# Designing a minibinder against an NTF2 family protein

A phenylalanine lies on a β-strand of the target, a nuclear transport factor 2 family protein from Alphaproteobacteria, and offers a partner both an aromatic ring and backbone hydrogen bonds. The surrounding site includes neighbouring strands and part of a helix. The binder has 64 residues.

Target sequence: MDYEEKHKLARAFLSVLANPDEATAGAVTSPDMVWSFPGSSRISGEAHGLEQIMKRARTIAEFGVKVEIQHATFDLAGRVSMILHNTAFRNGRNLDERVSAVFTLRGDKIVRLDTYLSDVAMAETFFS

Starting binder sequence: SDDEIEFSVVADEDGEQKVYWLFLDEDSEDPGVKVVSIERHSDGSADATVRFPDGKESTNKILK

The predicted pose of the binder on its target:
């Protein structure tokens, strides 16, 4: 895949966080995909495969997270790192964070998403 | 502003994936992590060469 195709794949997955759609997620993820999310919140840990990935995605959307893609970075190993600015307000708590979403690809599918947060503790509180 | 372009780069260090956060036109606050050079292209993309604390460099494509 060239970098434009990789970029489109990553953006398609990220669109599921704002508007969960299992068909869209299933089209871009491998059956063995793992989504690692830091911390000890209700959305943290490893989500394995489409069912667990969609459960996490639906929770993020239900918490009202607005995801804004800032930039994409492409390395020589073929990974895509997406910088996101995520904001939300729920139950008197604010989320205002930067996220590095690092996608590992195999063929035309995502096999791994590793999420890095600017402030793990704030996210733990918000998603508690 | 152009000075606020934030990006991240991935390094593989001793079998461990690490992420470093950088701004396009400034030195990193991380000791030893630096943007060494930037090549901007007419299509709006850029290539940034980054030097890590162990002295290794990587060139990364950046798209908005």
């Amino acid at each position: 895949m060239d970098y434009e195709e990789k970029h489109k794949l990553a953006r398609a997955f990220l669109s599921v966080l704002a508007n969960p759609d299992e068909a869209t997620a299933g089209a871009v993820t491998s059956p063995d995909m793992v989504w690692s999310f830091p911390g000890s919140s209700r959305i943290s840990g490893e989500a394995h495969g489409l069912e667990q990935i969609m459960k996490r995605a639906r929770t993020i959307a239900e918490f009202g997270v607005k995801v804004e893609i800032q930039h994409a970075t492409f390395d020589l190993a073929g990974r895509v790192s997406m910088i996101l600015h995520n904001t939300a307000f729920r139950n008197g708590r604010n989320l205002d964070e930067r996220v590095s979403a690092v996608f590992t690809l195999r063929g035309d599918k995502i096999v791994r998403l590793d999420t890095y947060l600017s402030d793990v503790a704030m996210a733990e509180t918000f998603f508690s | 502003s152009d000075d606020e372009i934030e990006f991240s780069v991935v390094a593989d260090e001793d079998g461990e994936q690490k992420v470093y956060w950088l701004f396009l036109d400034e030195d990193s606050e991380d000791p030893g992590v630096k943007v060494v050079s930037i090549e901007r292209h007419s299509d709006g993309s850029a290539d940034a060469t980054v030097r890590f604390p162990d002295g290794k460099e990587s060139t990364n494509k950046i798209l908005k």

All structures and outcomes here are computed by a predictive model, and none is measured in an experiment.

Binder strands 1 and 2 lie across the target's sheet, from H71 to R79 and Y116. Binder strand 5 pairs with the backbone of target A72 and F74. Each variant is compared with the parent, the best design up to that point. Edited positions always belong to the binder.

## The rim around target D75 and R79

The first edit is N to Y at position 60, in strand 5, where the asparagine rests against target T73. This variant is expected to be a stronger binder and becomes the parent. The tyrosine keeps the T73 contact and also reaches target D75, so the gain probably comes from a larger side chain covering more of the strand.

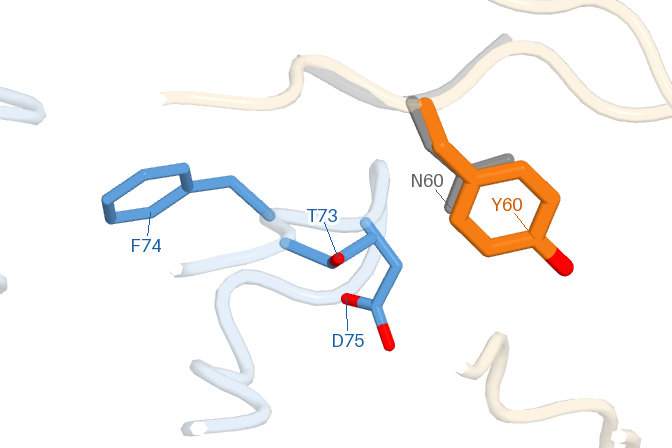
N to Y at position 60 beside target T73, F74 and D75, with the old side chain in gray, the new one in orange and target residues in blue. The close-ups each come from a single predicted structure, whose polar contacts are dashed; the text counts only contacts that most of the models share.

In strand 1, binder D12 forms a salt bridge with target R79. The edit D to N at position 12 preserves the shape but removes the charge. The prediction is weaker binding, and the parent keeps D12. The asparagine makes no lasting contact with the target, and binder Q17 loses its hydrogen bonds to target R79 and D114. The salt bridge may therefore help organize a wider polar network.

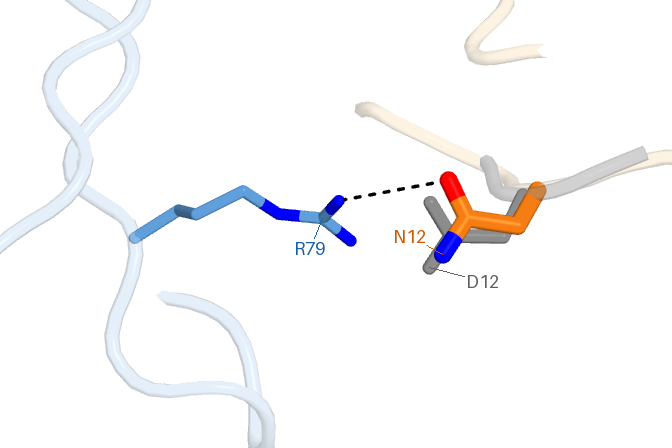
D to N at position 12, with target R79.

## The sheet face and the paired strand

The next variant combines E to Q at position 6 with L to F at position 63. Binder E6 lies against target R98, forms a salt bridge with it, and makes a backbone hydrogen bond to target H71. Binder L63 touches target F74 and pairs with the backbone of A72. The result is expected to be a weaker binder, so neither edit is kept.

Q6 only grazes target H71, I83 and R98, while F63 keeps the leucine's contacts and adds target Y3. Binder W21 also loses touch with target Y116. The loosening around position 6 is a possible cause, but the two edits cannot be separated.

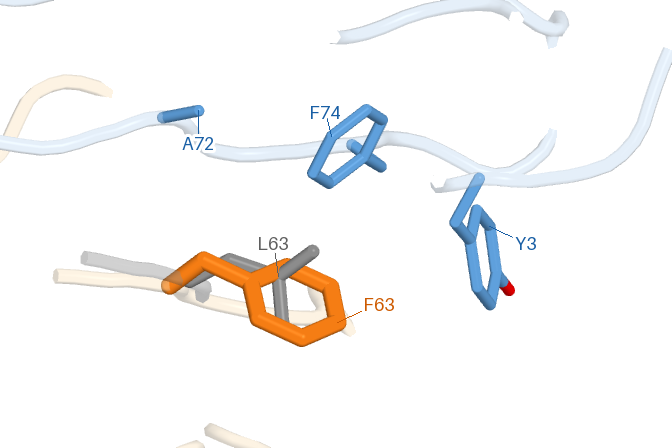
L to F at position 63, with target Y3, A72 and F74.

Another pairing is W to Y at position 21 and K to F at position 61. The tryptophan, in strand 2, spreads over target R98, V99, S100 and Y116. The lysine lies against target Y3 and F74 and pairs with the F74 backbone. Predicted binding falls sharply, and the parent stands.

Y21 reaches only target I83 and S100, whereas F61 retains the lysine's contacts. Elsewhere, binder E6 gains target I83 and binder L63 gains target H7. The shrunken footprint at position 21 is the likelier explanation, though this variant does not isolate it.

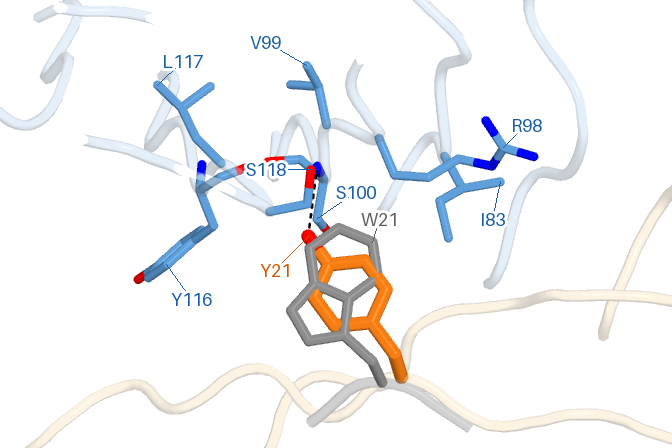
W to Y at position 21, with target I83, R98, V99, S100, Y116, L117 and S118.

The edit S to G at position 8 removes a small polar side chain from strand 1. The serine hydrogen-bonds to target S100 and, through its backbone, to target T73. A weaker binder is expected, and the serine stays. Glycine preserves the backbone bond but loses the one to S100. Binder F7 settles against T73, while binder E6 and Y60 lose their packing with target R98 and T73, respectively. The missing hydroxyl and a more flexible strand could both contribute.

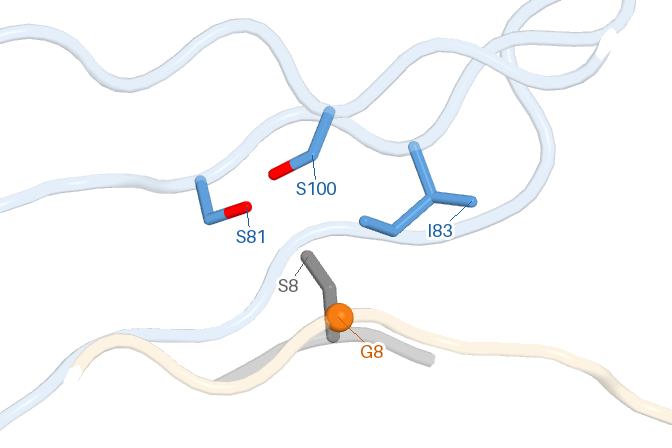
S to G at position 8, with target S81, I83 and S100.

With E to L at position 6, a hydrophobic side chain replaces the salt-bridge partner of target R98. The variant is expected to bind about as well as the parent and is not adopted. Leucine still lies against R98 and keeps the backbone bond to target H71, although binder I62 loses contact with that histidine. Arginine has a hydrocarbon stem beneath its charged tip, and packing there may make up for the lost salt bridge.

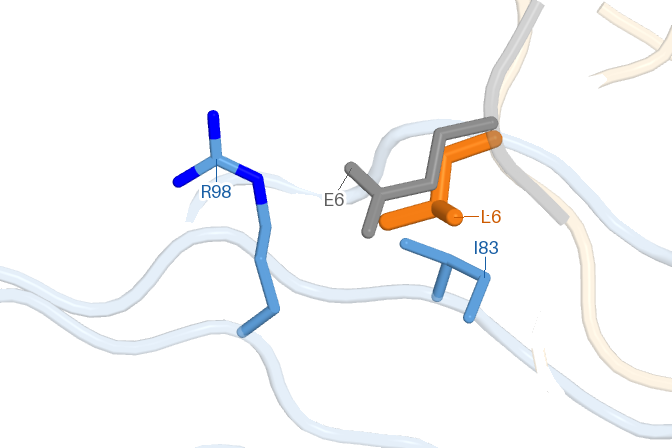
E to L at position 6, with target I83 and R98.

Next door, the edit is F to M at position 7, where the ring only brushes target T73 and I83. Predicted binding is essentially unchanged, so F7 remains. Methionine packs against T73 and binder L63 gains target H7, but binder Y60 loses T73 and binder I62 loses target H71. These gains and losses appear to cancel.

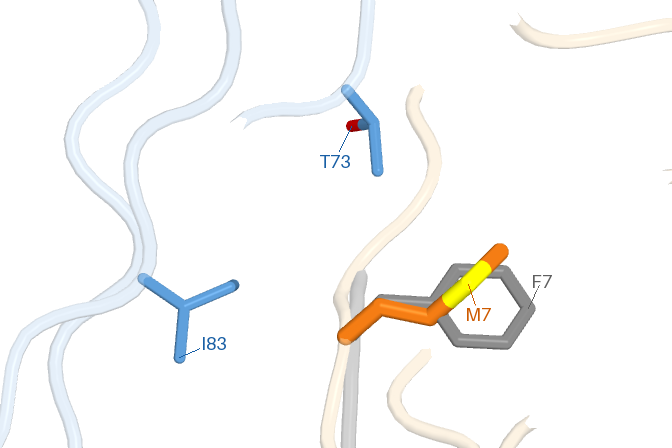
F to M at position 7, with target T73 and I83.

## The edges of the site

The edit Y to M at position 60 replaces the ring spanning target T73 and D75 with a flexible chain. This variant is expected to be a weaker binder, and the parent retains Y60. Methionine touches only T73, and binder K64 loses its contact with target H71. Both asparagine and methionine miss D75 and fare worse than tyrosine, which suggests that the ring's broader coverage matters.

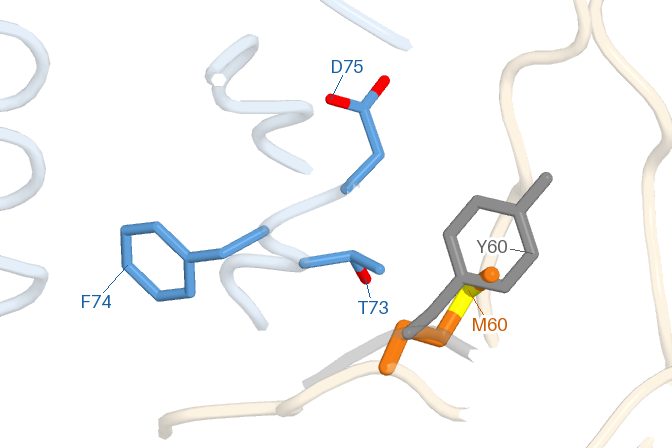
Y to M at position 60, with target T73, F74 and D75.

One variant alters opposite ends of the interface, with Q to R at position 17 and K to Y at position 64. The glutamine hydrogen-bonds to target R79, D114 and Y116, and the terminal lysine rests on target H71. The model finds little difference in binding, and the parent is unchanged.

R17 forms a salt bridge with D114 but brings its positive charge close to R79, so attraction and repulsion may offset each other. Y64 still touches H71. Binder E6 loses its backbone bond to H71 and its packing with target R98, and binder I62 leaves H71. Opposing effects of the two edits cannot be excluded.

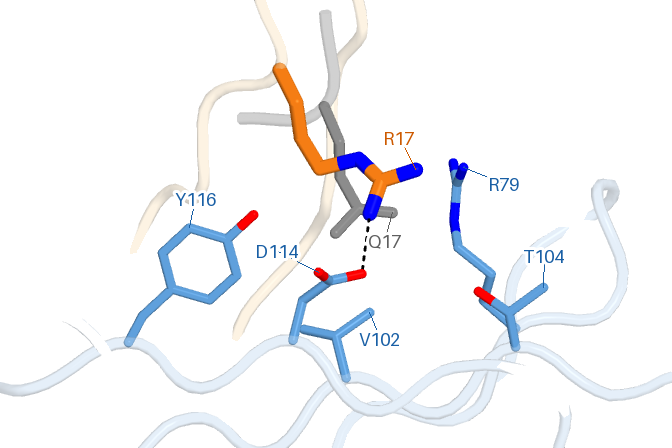
Q to R at position 17, with target R79, V102, T104, D114 and Y116.

The edit K to Q at position 64 removes the positive side-chain charge beside target H71. An equally good binder is expected, and the lysine is left in place. Glutamine keeps the contact and adds a hydrogen bond to H71. At a chain end, such a bond may be worth little more than the bonds to water it replaces.

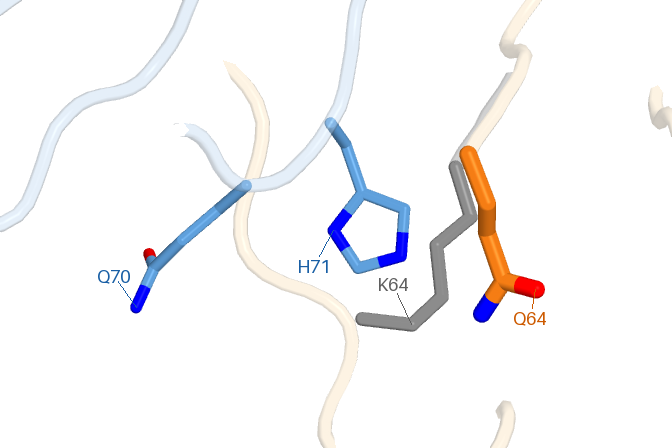
K to Q at position 64, with target Q70 and H71.

## Around target Y3, F74 and H71

The edit L to G at position 63 removes the side chain touching target F74, at a residue whose backbone pairs with target A72. The variant is expected to be a much weaker binder and is dropped. The model cannot place it on the target with confidence, so its contacts cannot be described. Glycine offers no side-chain packing and favors strands poorly, and either shortcoming could undermine the pairing.

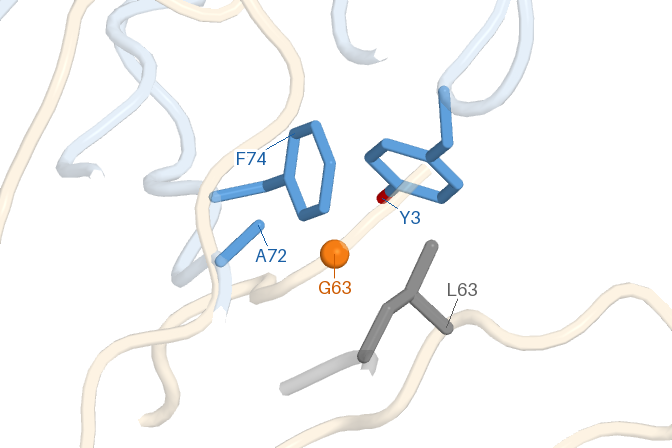
L to G at position 63, with the variant superimposed on the parent's pose beside target Y3, A72 and F74.

The following variant joins E to D at position 6 with K to F at position 61. In the parent, E6 packs and forms a salt bridge with target R98, and K61 lies against target Y3 and F74. Together the edits give a stronger predicted binder, and both pass into the new parent.

The shorter D6 keeps the salt bridge and the backbone bond to target H71 but no longer packs against R98. F61 keeps the lysine's contacts, and binder L63 gains target H7. A phenyl ring plausibly suits the aromatic Y3 and F74, although neither edit can take sole credit. The result also strengthens the suspicion that Y21 caused the earlier decline in the variant containing F61.

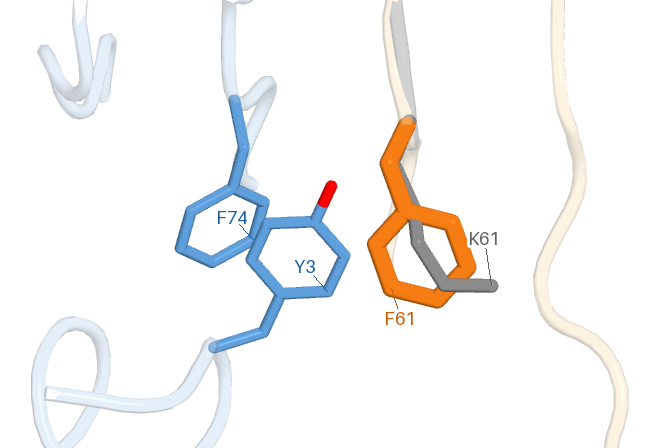
K to F at position 61, with target Y3 and F74.

The edit F to M at position 61 then exchanges the ring beside target Y3 and F74 for a nonaromatic hydrophobic chain. A much weaker binder is expected, so F61 stays. Methionine touches the same residues and keeps the backbone pairing, so the contacts do not explain the drop. A flat, rigid ring may fit this aromatic patch better than a flexible chain.

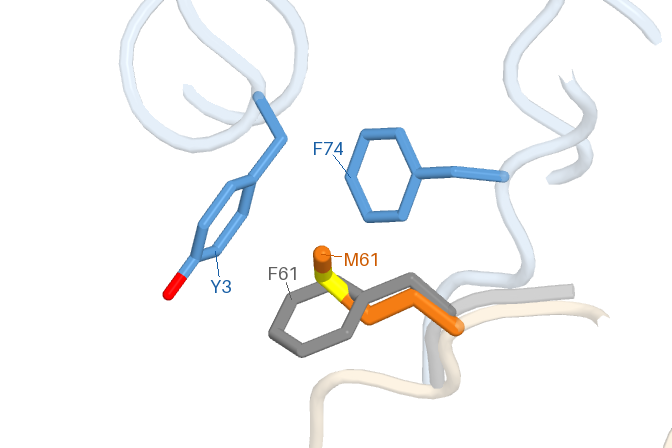
F to M at position 61, with target Y3 and F74.

At the binder's terminus, K to E at position 64 reverses the charge of the side chain resting on target H71. Binding is predicted to weaken, and the edit is discarded. Glutamate still touches H71, leaving no evident cause in the contacts. Since neutral glutamine is tolerated, the problem is more likely the added negative charge than the lost positive one.

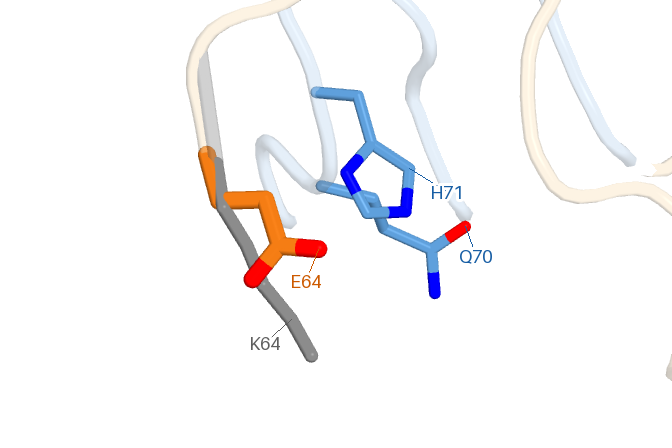
K to E at position 64, with target Q70 and H71.

## From target I83 to Y116

The edit D to L at position 6 replaces the aspartate that forms a salt bridge with target R98 and a backbone bond to target H71. This variant is expected to be a stronger binder and takes over as the parent. Leucine gives up both interactions but packs against target I83 and R98, so nonpolar contact seems able to replace charge pairing here. The earlier tie between leucine and glutamate fits this reading, since glutamate also packs against R98 and aspartate does not. That comparison, however, involves a different parent.

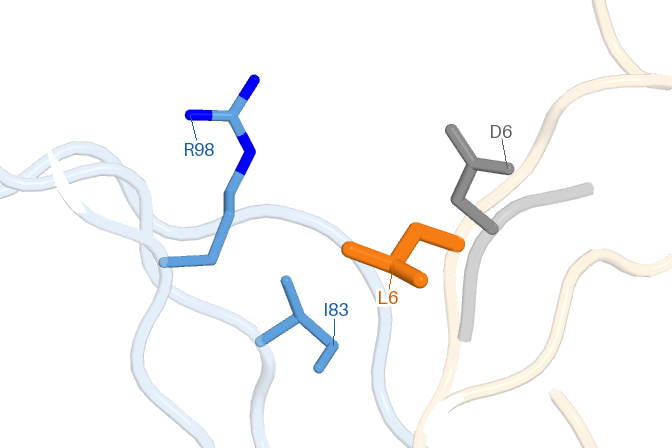
D to L at position 6, with target I83 and R98.

The single edit W to I at position 21 removes the ring system covering target I83, R98, V99, S100 and Y116. The expectation is a weaker binder, and W21 is retained. Isoleucine reaches only I83, while binder K64 regains contact with target H71. As with tyrosine, a smaller side chain apparently cannot span this broad patch.

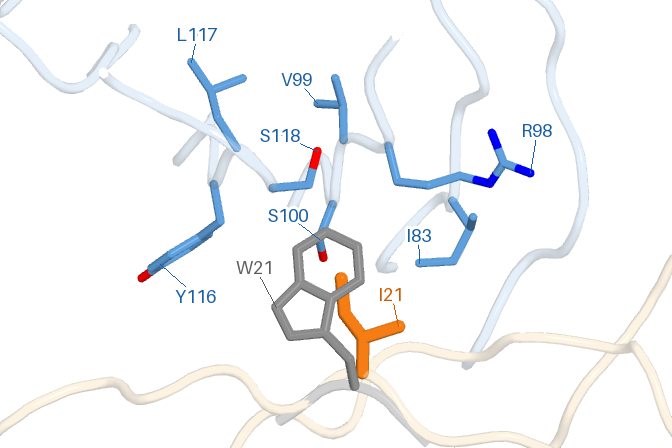
W to I at position 21, with target I83, R98, V99, S100, Y116, L117 and S118.

Also in strand 2, V to A at position 19 trims the side chain lying against target Y116. This variant is predicted to bind more weakly, so valine stays. Alanine still touches Y116, but binder S8 loses its hydrogen bond to target S81. Valine's branched side chain probably fills the space better and helps hold the strand in shape.

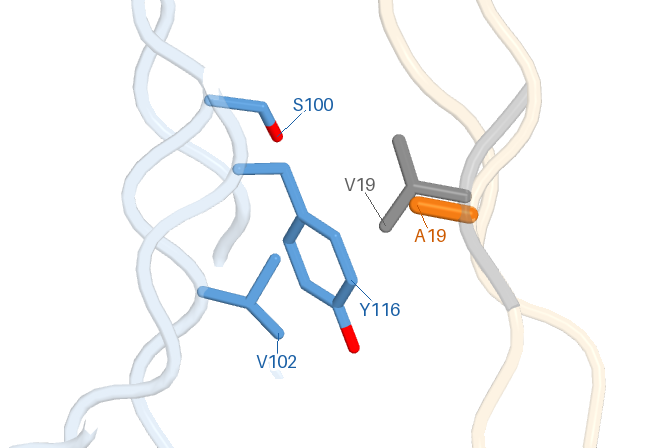
V to A at position 19, with target S100, V102 and Y116.

## What the target asks of a binder

The best design carries N to Y at position 60, K to F at position 61, and E to L at position 6, reached by way of D. It is expected to be a much stronger binder than the starting design, and its interface is modelled with confidence.

Final binder sequence: SDDEILFSVVADEDGEQKVYWLFLDEDSEDPGVKVVSIERHSDGSADATVRFPDGKESTYFILK

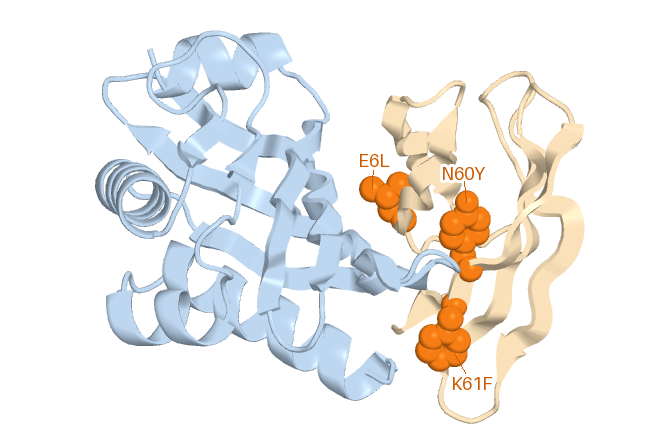
The final complex, with the target in pale blue, the binder in pale orange and the side chains that differ from the start as orange spheres.

The predictions favor a binder strand paired with target A72 and F74 and carrying substantial side chains: tyrosine at position 60 across target T73 and D75, phenylalanine at 61 against target Y3 and F74, and leucine at 63 beside target H7 and F74.

On the sheet face, they favor tryptophan at position 21, valine at 19 against target Y116, and leucine at 6 against target I83 and R98. The polar contacts are best served by serine at position 8, bonded to target S81 and S100, and aspartate at 12, paired with target R79 next to the hydrogen bonds of binder Q17.

Positions 7 and 64 appear more tolerant. The predictions argue against glycine at 8 or 63, methionine at 60 or 61, smaller side chains at 19 or 21, loss of the negative charge at 12, and a negative side chain at 64.